The target is a DUF3768 domain-containing protein from Caulobacteraceae: MSPSITTRYRISDLNDAFRKVGPVSGQWMLTRGVADQGAVFVALATRAVQSYDRFRPEDDPYGEHDFGSFHLAGQKLFWKIDYYDSSLSYGSENPADPNVTRRVITIMLASEY

The starting design is a 66-residue minibinder: MIKYTKEQLEEFKEAEEIIKKGIDAYENGDENAYVETDNGKKYPADKETYELAKGAYELLKELRKQ

Predicted starting complex, target first:
């Protein structure tokens, strides 16, 4: 995604767009605990994250839409987006600038957080 | 941490068929329709589970095309 010429992006809009695209970008990660549940569980969890819309102040105090929690098959899961530079080695200097930011989303069991 | 690898995409092929069976059972009005996970757990197919399964089915189809 590239910004328009003078457009300033809200972090939540960038995070929502990234999350809703899904893992076709290759920037989605699973913890071992999630992957070990099997491919059906992973597919359901991935879709639940794509469709997530329950942002609340206790989990999202800055409104960035970078973290959420949900239940699947009686297990509590978290997802989060982290902001890296283009090398994926260091944190982004400006998460609101998609030209210098690579987003990575991770799905995990609550027990792994 | 595990990326979506080519090997995991092949495992997702089998998951796609399992999920499709649950979708079809729900659409056919089966009162005991469910989606079964790889480890044998069953998700009873209420409307929310059905909608999630439909989305997951399309997601798996897209992943296979890569």
């Amino acid at each position: 995604m590239s910004p328009s010429i003078t457009t300033r992006y809200r972090i939540s809009d960038l995070n929502d767009a990234f999350r809703k695209v899904g893992p076709v970008s290759g920037q989605w990660m699973l913890t071992r605990g999630v992957a070990d549940q099997g491919a059906v569980f992973v597919a359901l969890a991935t879709r639940a994250v794509q469709s997530y819309d329950r942002f609340r102040p206790e989990d999202d105090p800055y409104g960035e839409h970078d973290f959420g929690s949900f239940h699947l098959a009686g297990q509590k899961l978290f997802w989060k987006i982290d902001y890296y530079d283009s090398s994926l080695s260091y944190g982004s200097e400006n998460p609101a600038d998609p030209n210098v930011t690579r987003r990575v989303i991770t799905i995990m069991l609550a027990s792994e957080y | 941490m595990i990326k979506y690898t080519k090997e995991q995409l092949e495992e997702f092929k089998e998951a796609e068929e399992i999920i499709k069976k649950g979708i079809d059972a729900y659409e056919n009005g089966d009162e005991n329709a469910y989606v079964e996970t790889d480890n044998g757990k069953k998700y009873p197919a209420d409307k929310e589970t059905y909608e999630l399964a439909k989305g997951a089915y399309e997601l798996l189809k897209e992943l296979r095309k890569q």

The site centers on a largely hydrophobic target helix that presents Ala39, Val40, Ala43, Leu44, Thr46 and Arg47, flanked by Pro23 and Val24 on one side and Leu72 and Ala73 on the other. The binder covers it with two helices and a pair of strands. All structures and binding effects here are model predictions, and experiments might show something different.

Each step swaps binder residues in the template, the best design so far, and is compared with it.

What does Glu36Lys/Asn39Gly do? Glu36, on the binder's first strand, grazes the target's Val40, and Asn39, in the next loop, brushes the target's Gln37. Predicted binding is essentially unchanged, so the template stays. Lys36 grazes Val40 too, and Gly39 makes no steady contact, suggesting that neither original side chain contributes much here.

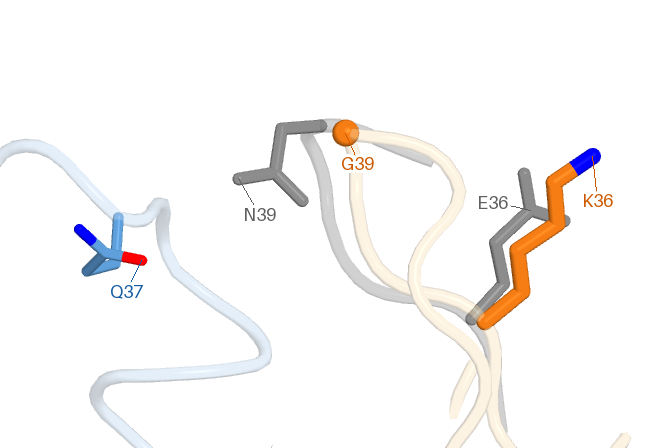
Glu36Lys/Asn39Gly near the target's Gln37, with old side chains in gray, new ones in orange and target residues in blue. Here and below, any dashes link polar atoms that lie close in one sampled model; only those that persist from model to model count as bonds in the text.

How does Lys3Pro/Ile19Met fare? Lys3 rests on the target's Met29, and Ile19, in the first helix, on its Val40. Predicted binding is reduced, and the pair is dropped. Both contacts survive, Met19 also reaches the target's Leu44, and the binder's Ile2 picks up Arg32, so the contacts do not explain the loss.

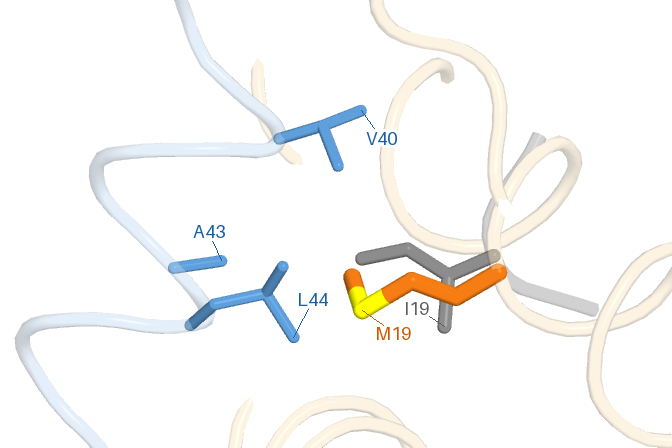
Ile19Met beside the target's Val40, Ala43 and Leu44.

What about Thr37Met/Asp38Glu? Thr37 sits against the target's Val40, while Asp38 lies on Gly38 and hydrogen-bonds to the backbone of Ala39. The pair improves predicted binding and becomes the template. Met37 spans the target's Val40 and Leu44, though the binder's Tyr43 leaves Leu44. Glu38 lies along Gly38, Ala39 and Val40, bonding to the backbones of the latter two. Longer side chains may fit the start of this helix better, since its exposed backbone NH groups welcome a carboxylate and its side chains are nonpolar.

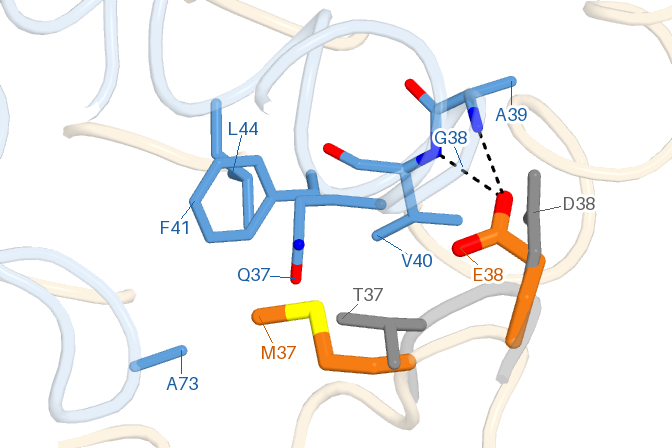
Thr37Met/Asp38Glu among the target's Gly38, Ala39, Val40 and Leu44.

Does Leu63Ile matter? Leu63, late in the second helix, now only skims the target's Pro23 and Val24. Predicted binding is improved, and Ile63 is kept. It merely grazes Val24, while the binder's Gln66 settles on that residue and its Tyr4 leaves the target's Pro23, Leu30 and Val42. A small repositioning may be responsible, but the contacts offer no clear reason.

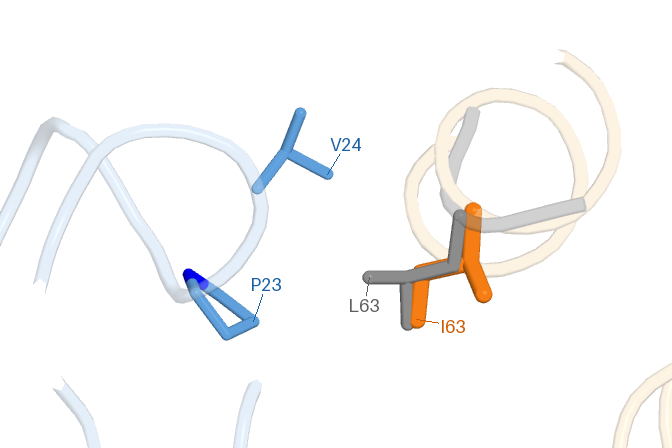
Leu63Ile next to the target's Pro23 and Val24.

What happens with Gly55Asp/Leu59Asn? In the second helix, Gly55 lies just within reach of the target's Arg47, and Leu59 presses on Pro23 and Thr46. Predicted binding is sharply reduced, and the template stands. No reliable bound arrangement emerges. Asn59 may put a polar group where a hydrophobic one is needed, or Asp55 may crowd a space that glycine leaves open.

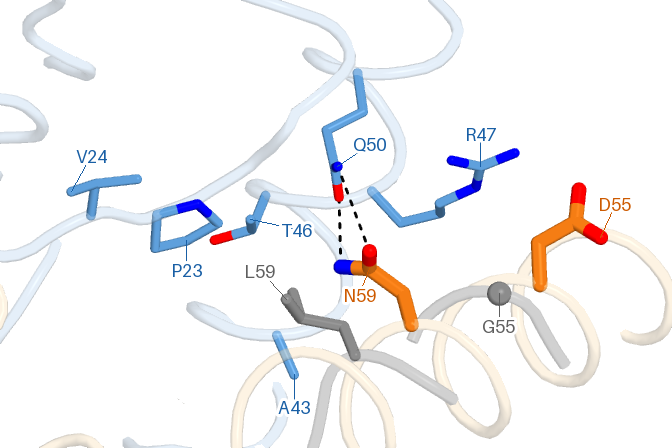
Gly55Asp/Leu59Asn with the target's Pro23, Thr46 and Arg47.

And Glu36Asp/Leu52Phe? Glu36 has only its slight contact with the target's Val40, whereas Leu52 nestles among Leu44, Arg47 and Ala48. This pair greatly reduces predicted binding and is discarded. The binder's placement becomes too uncertain to read contacts. A rigid ring may not fit leucine's niche, though aspartate, which is poorly suited to strands, could contribute.

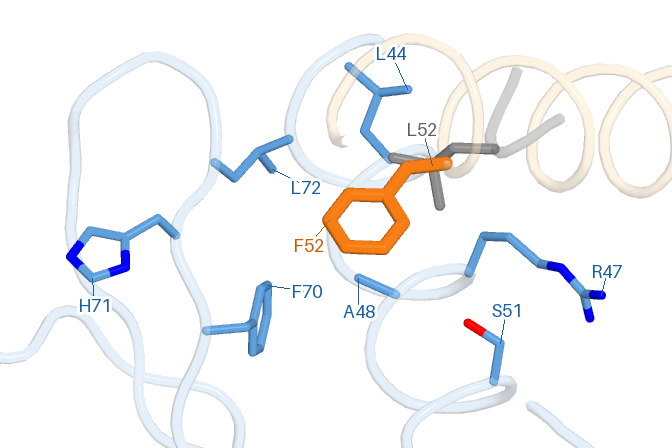
Leu52Phe near the target's Leu44, Arg47, Ala48 and Leu72.

Where does Glu17Lys/Ala33Pro/Ala53Leu lead? Glu17 and Ala33 have no lasting contact with the target, and Ala53 just reaches its Leu44. Predicted binding is improved, and all three swaps enter the template. Only Leu53 engages the target, resting on Leu44. That hydrophobic packing is a plausible cause, but Pro33 could also stiffen its loop, and Lys17 changes the surface charge.

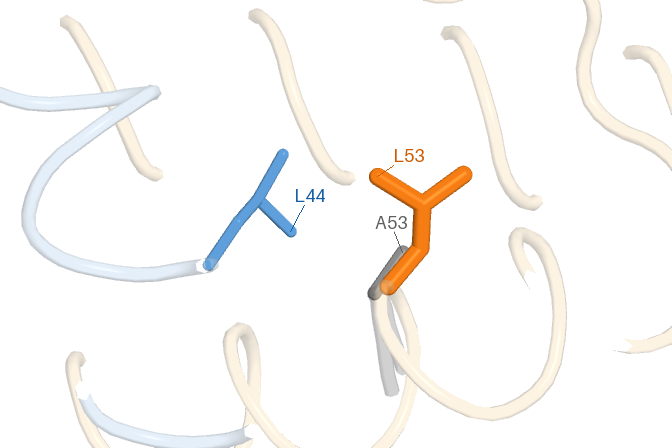
Ala53Leu beside the target's Leu44.

What comes of Leu60Ile/Gln66Glu? Leu60 covers the target's Ala43, and the terminal Gln66 leans on its Val24. The result is reduced predicted binding, so neither is kept. Ile60 still covers Ala43, but Glu66 lets go of Val24, and the binder's Tyr43 loses a hydrogen bond to the backbone of the target's Ala73. A charged residue may prefer water to valine, or isoleucine's branching may sit less well in the helix.

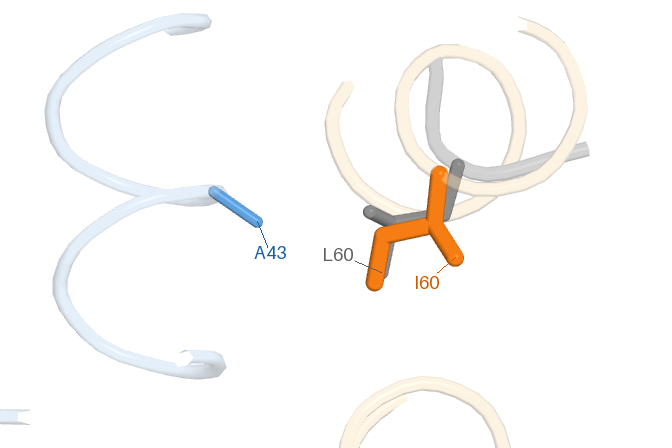
Leu60Ile at the target's Ala43.

How about Phe12Val/Leu52Ala/Leu60Ile? Phe12 contacts the target's Ala39, Leu52 its Leu44, Arg47 and Ala48, and Leu60 its Ala43. Predicted binding is heavily reduced, and the template is retained. The complex cannot be modelled with confidence. Shrinking two hydrophobic side chains probably leaves gaps along the target helix, although no single swap can be blamed.

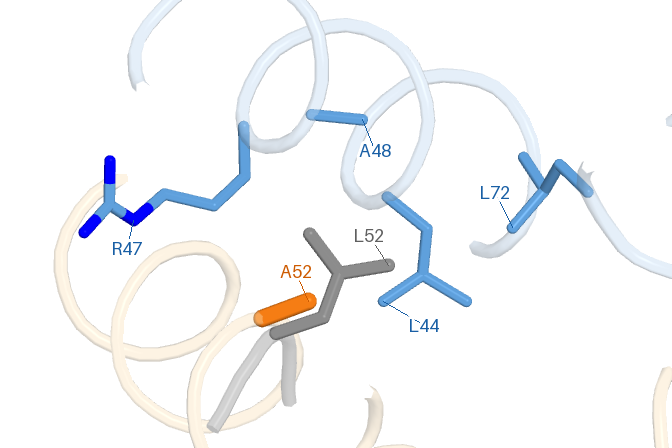
Leu52Ala with the target's Leu44, Arg47, Ala48 and Leu72.

What does Ile2Tyr/Leu60Trp bring? Ile2 now lightly touches the target's Trp28, and Leu60 sits on Ala43. A large reduction in predicted binding rules the pair out. Tyr2 lies on the target's Thr31 and Arg32, hydrogen-bonding to Arg32 and the Leu30 backbone, and its neighbors gain contacts too. But Trp60 lands on Arg47 instead of Ala43, the binder's Ile19 loses Val40, and its Met37 and Leu52 lose Leu44. Tryptophan's bulk may pry the central interface apart, or the N-terminus may pull the binder out of place.

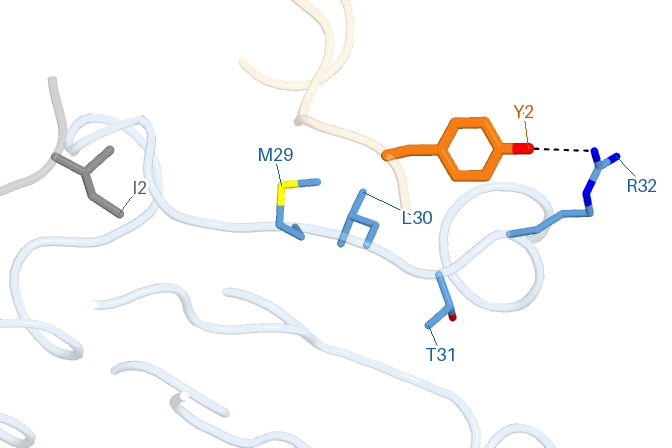
Ile2Tyr by the target's Leu30, Thr31 and Arg32, with the old binder laid onto the new pose.

What is the effect of Tyr34Ile/Leu59Phe? Tyr34, on the first strand, makes no steady target contact, while Leu59 bridges the target's Pro23 and Thr46. Predicted binding is strongly reduced, and both are rejected. Phe59 keeps only Pro23, and Ile34 stays clear of the target. The binder's Met37 and Leu52 come off Leu44, and its Tyr43 loses the bond to Ala73. The ring may wedge the surfaces apart, or removing Tyr34 may disturb the binder's fold.

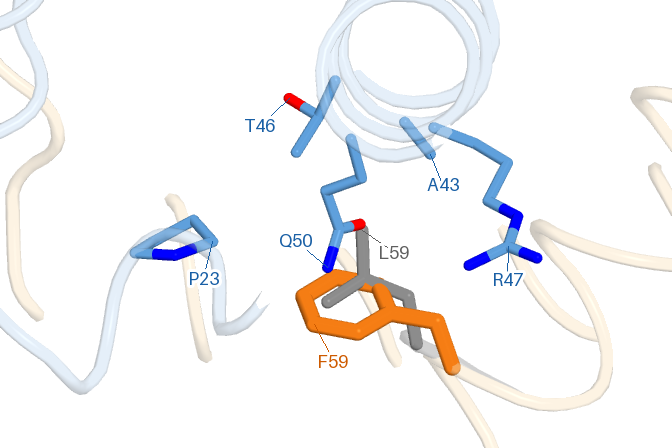
Leu59Phe near the target's Pro23, Thr46 and Arg47.

Does Glu14Lys make a difference? Glu14, in the first helix, has no consistent partner on the target. Predicted binding is about the same, leaving the template as it is. Lys14 has no partner either, which probably explains why reversing the charge is tolerated.

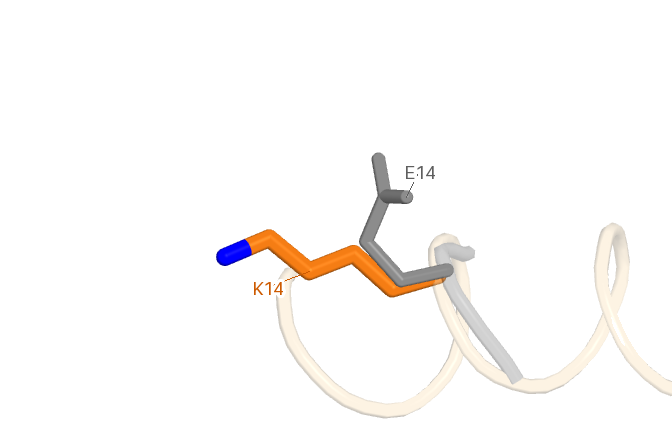
Glu14Lys, with no target residue close enough to be drawn.

What follows from Asn39Lys/Lys42Leu/Tyr43Pro? Asn39 and Lys42 hold no steady contacts, but Tyr43, on the second strand, lies against the target's Ala73 and hydrogen-bonds to its backbone. Predicted binding is much reduced, so the template stays. Leu42 finds the target's Leu44, but Lys39 and Pro43 have no steady partner, and the binder's Glu38 loses its hold on Gly38 and Ala39. Proline lacks both tyrosine's ring and a backbone NH, so it may distort the strand and the nearby loop.

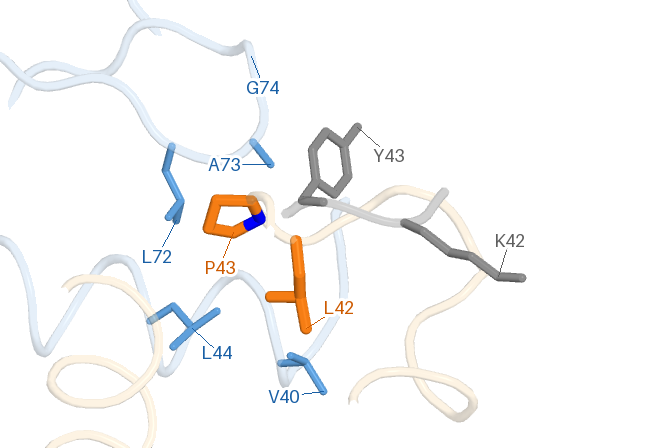
Lys42Leu/Tyr43Pro beside the target's Leu44, Leu72 and Ala73.

How does Glu38Gln/Leu53Ile play out? Glu38 lies along the target's Gly38, Ala39 and Val40, bonding to the Ala39 and Val40 backbones, and Leu53 rests on Leu44. With predicted binding improved, this becomes the template. Gln38 keeps Gly38 and Val40, including the Val40 bond, while Ile53 only brushes Leu44. The binder's Met37 shifts from Leu44 to Ala73, its Tyr43 trades the Ala73 bond for packing on Leu44, and its Asn39 hydrogen-bonds to the target's Gln37. The gain may come from this reseating of the strands.

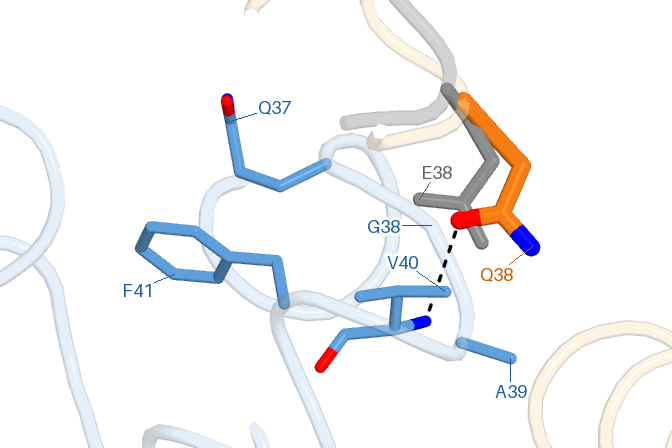
Glu38Gln with the target's Gln37, Gly38, Ala39 and Val40.

What about Leu59Asp/Glu62Ala? Leu59 meets the target's Pro23 and Thr46, and Glu62 rests on its Val24. The pair reduces predicted binding and is not adopted. Asp59 forms a salt bridge with the target's Arg47, and the binder's Lys41 bonds to the Ala73 backbone, but neither Ala62 nor Gln66 holds Val24. These polar gains seem not to repay the lost packing.

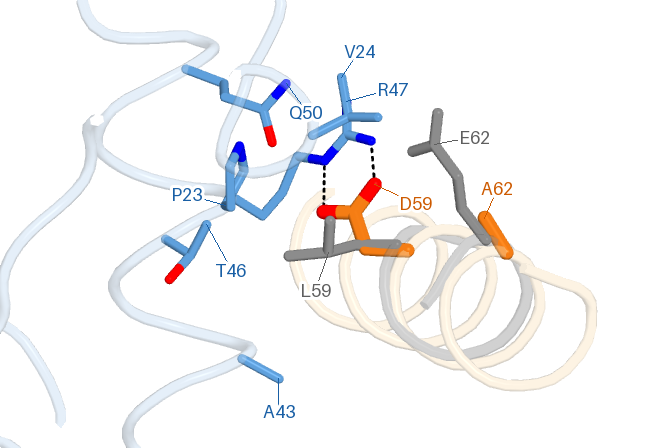
Leu59Asp/Glu62Ala near the target's Pro23, Val24, Thr46 and Arg47.

What does Ile53Leu do on its own? Ile53 has only light contact with the target's Leu44. Predicted binding is reduced, so isoleucine stays. Leu53 packs more fully on Leu44, and Gln38 gains a bond to the Ala39 backbone, but the binder's Met37 loses the target's Phe41 and Ala73, and its Asn39 loses Gln37. Leucine did arrive in a favorable step as a replacement for alanine, but in this setting isoleucine appears to let the strands sit better.

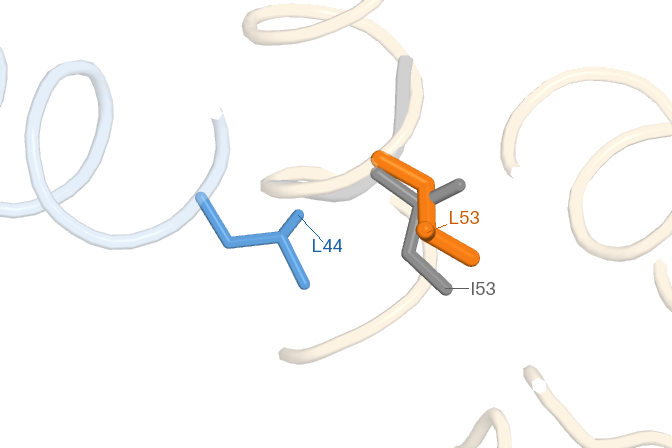
Ile53Leu against the target's Leu44.

The best design overall carries Glu17Lys/Ala33Pro/Thr37Met/Asp38Gln/Ala53Ile/Leu63Ile, with a confidently modelled interface and predicted binding greatly improved over the start: MIKYTKEQLEEFKEAEKIIKKGIDAYENGDENPYVEMQNGKKYPADKETYELIKGAYELLKEIRKQ

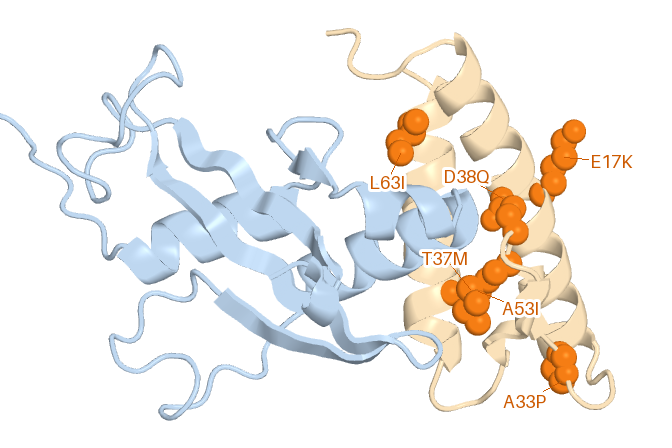
The final complex, with the target in pale blue, the binder in pale orange and side chains that differ from the start as orange spheres.

For this target, the predictions favor close hydrophobic coverage of the central helix. The binder's Phe12, Ala15, Ile18 and Ile19 cover the end around the target's Ala39 and Val40. Leucines at 52, 59 and 60, together with Ala56, cover the stretch from Ala43 to Ala48, with Leu59 also reaching Pro23. On the strands, the favored arrangement has a flexible methionine at 37, a long hydrogen-bonding side chain at 38, and tyrosine at 43 against the target's Leu44, Leu72 and Ala73. Isoleucine is preferred to leucine at 53 and 63, and Glu62 and Gln66 supply contact with the target's Val24.

The predictions argue against aromatic bulk at 52, 59 or 60, smaller residues at 12 or 52, polar residues at 59 and proline at 43, though each was tested only alongside other swaps. New contacts at the edges, even hydrogen bonds or a salt bridge, do not appear worth disturbing the central packing.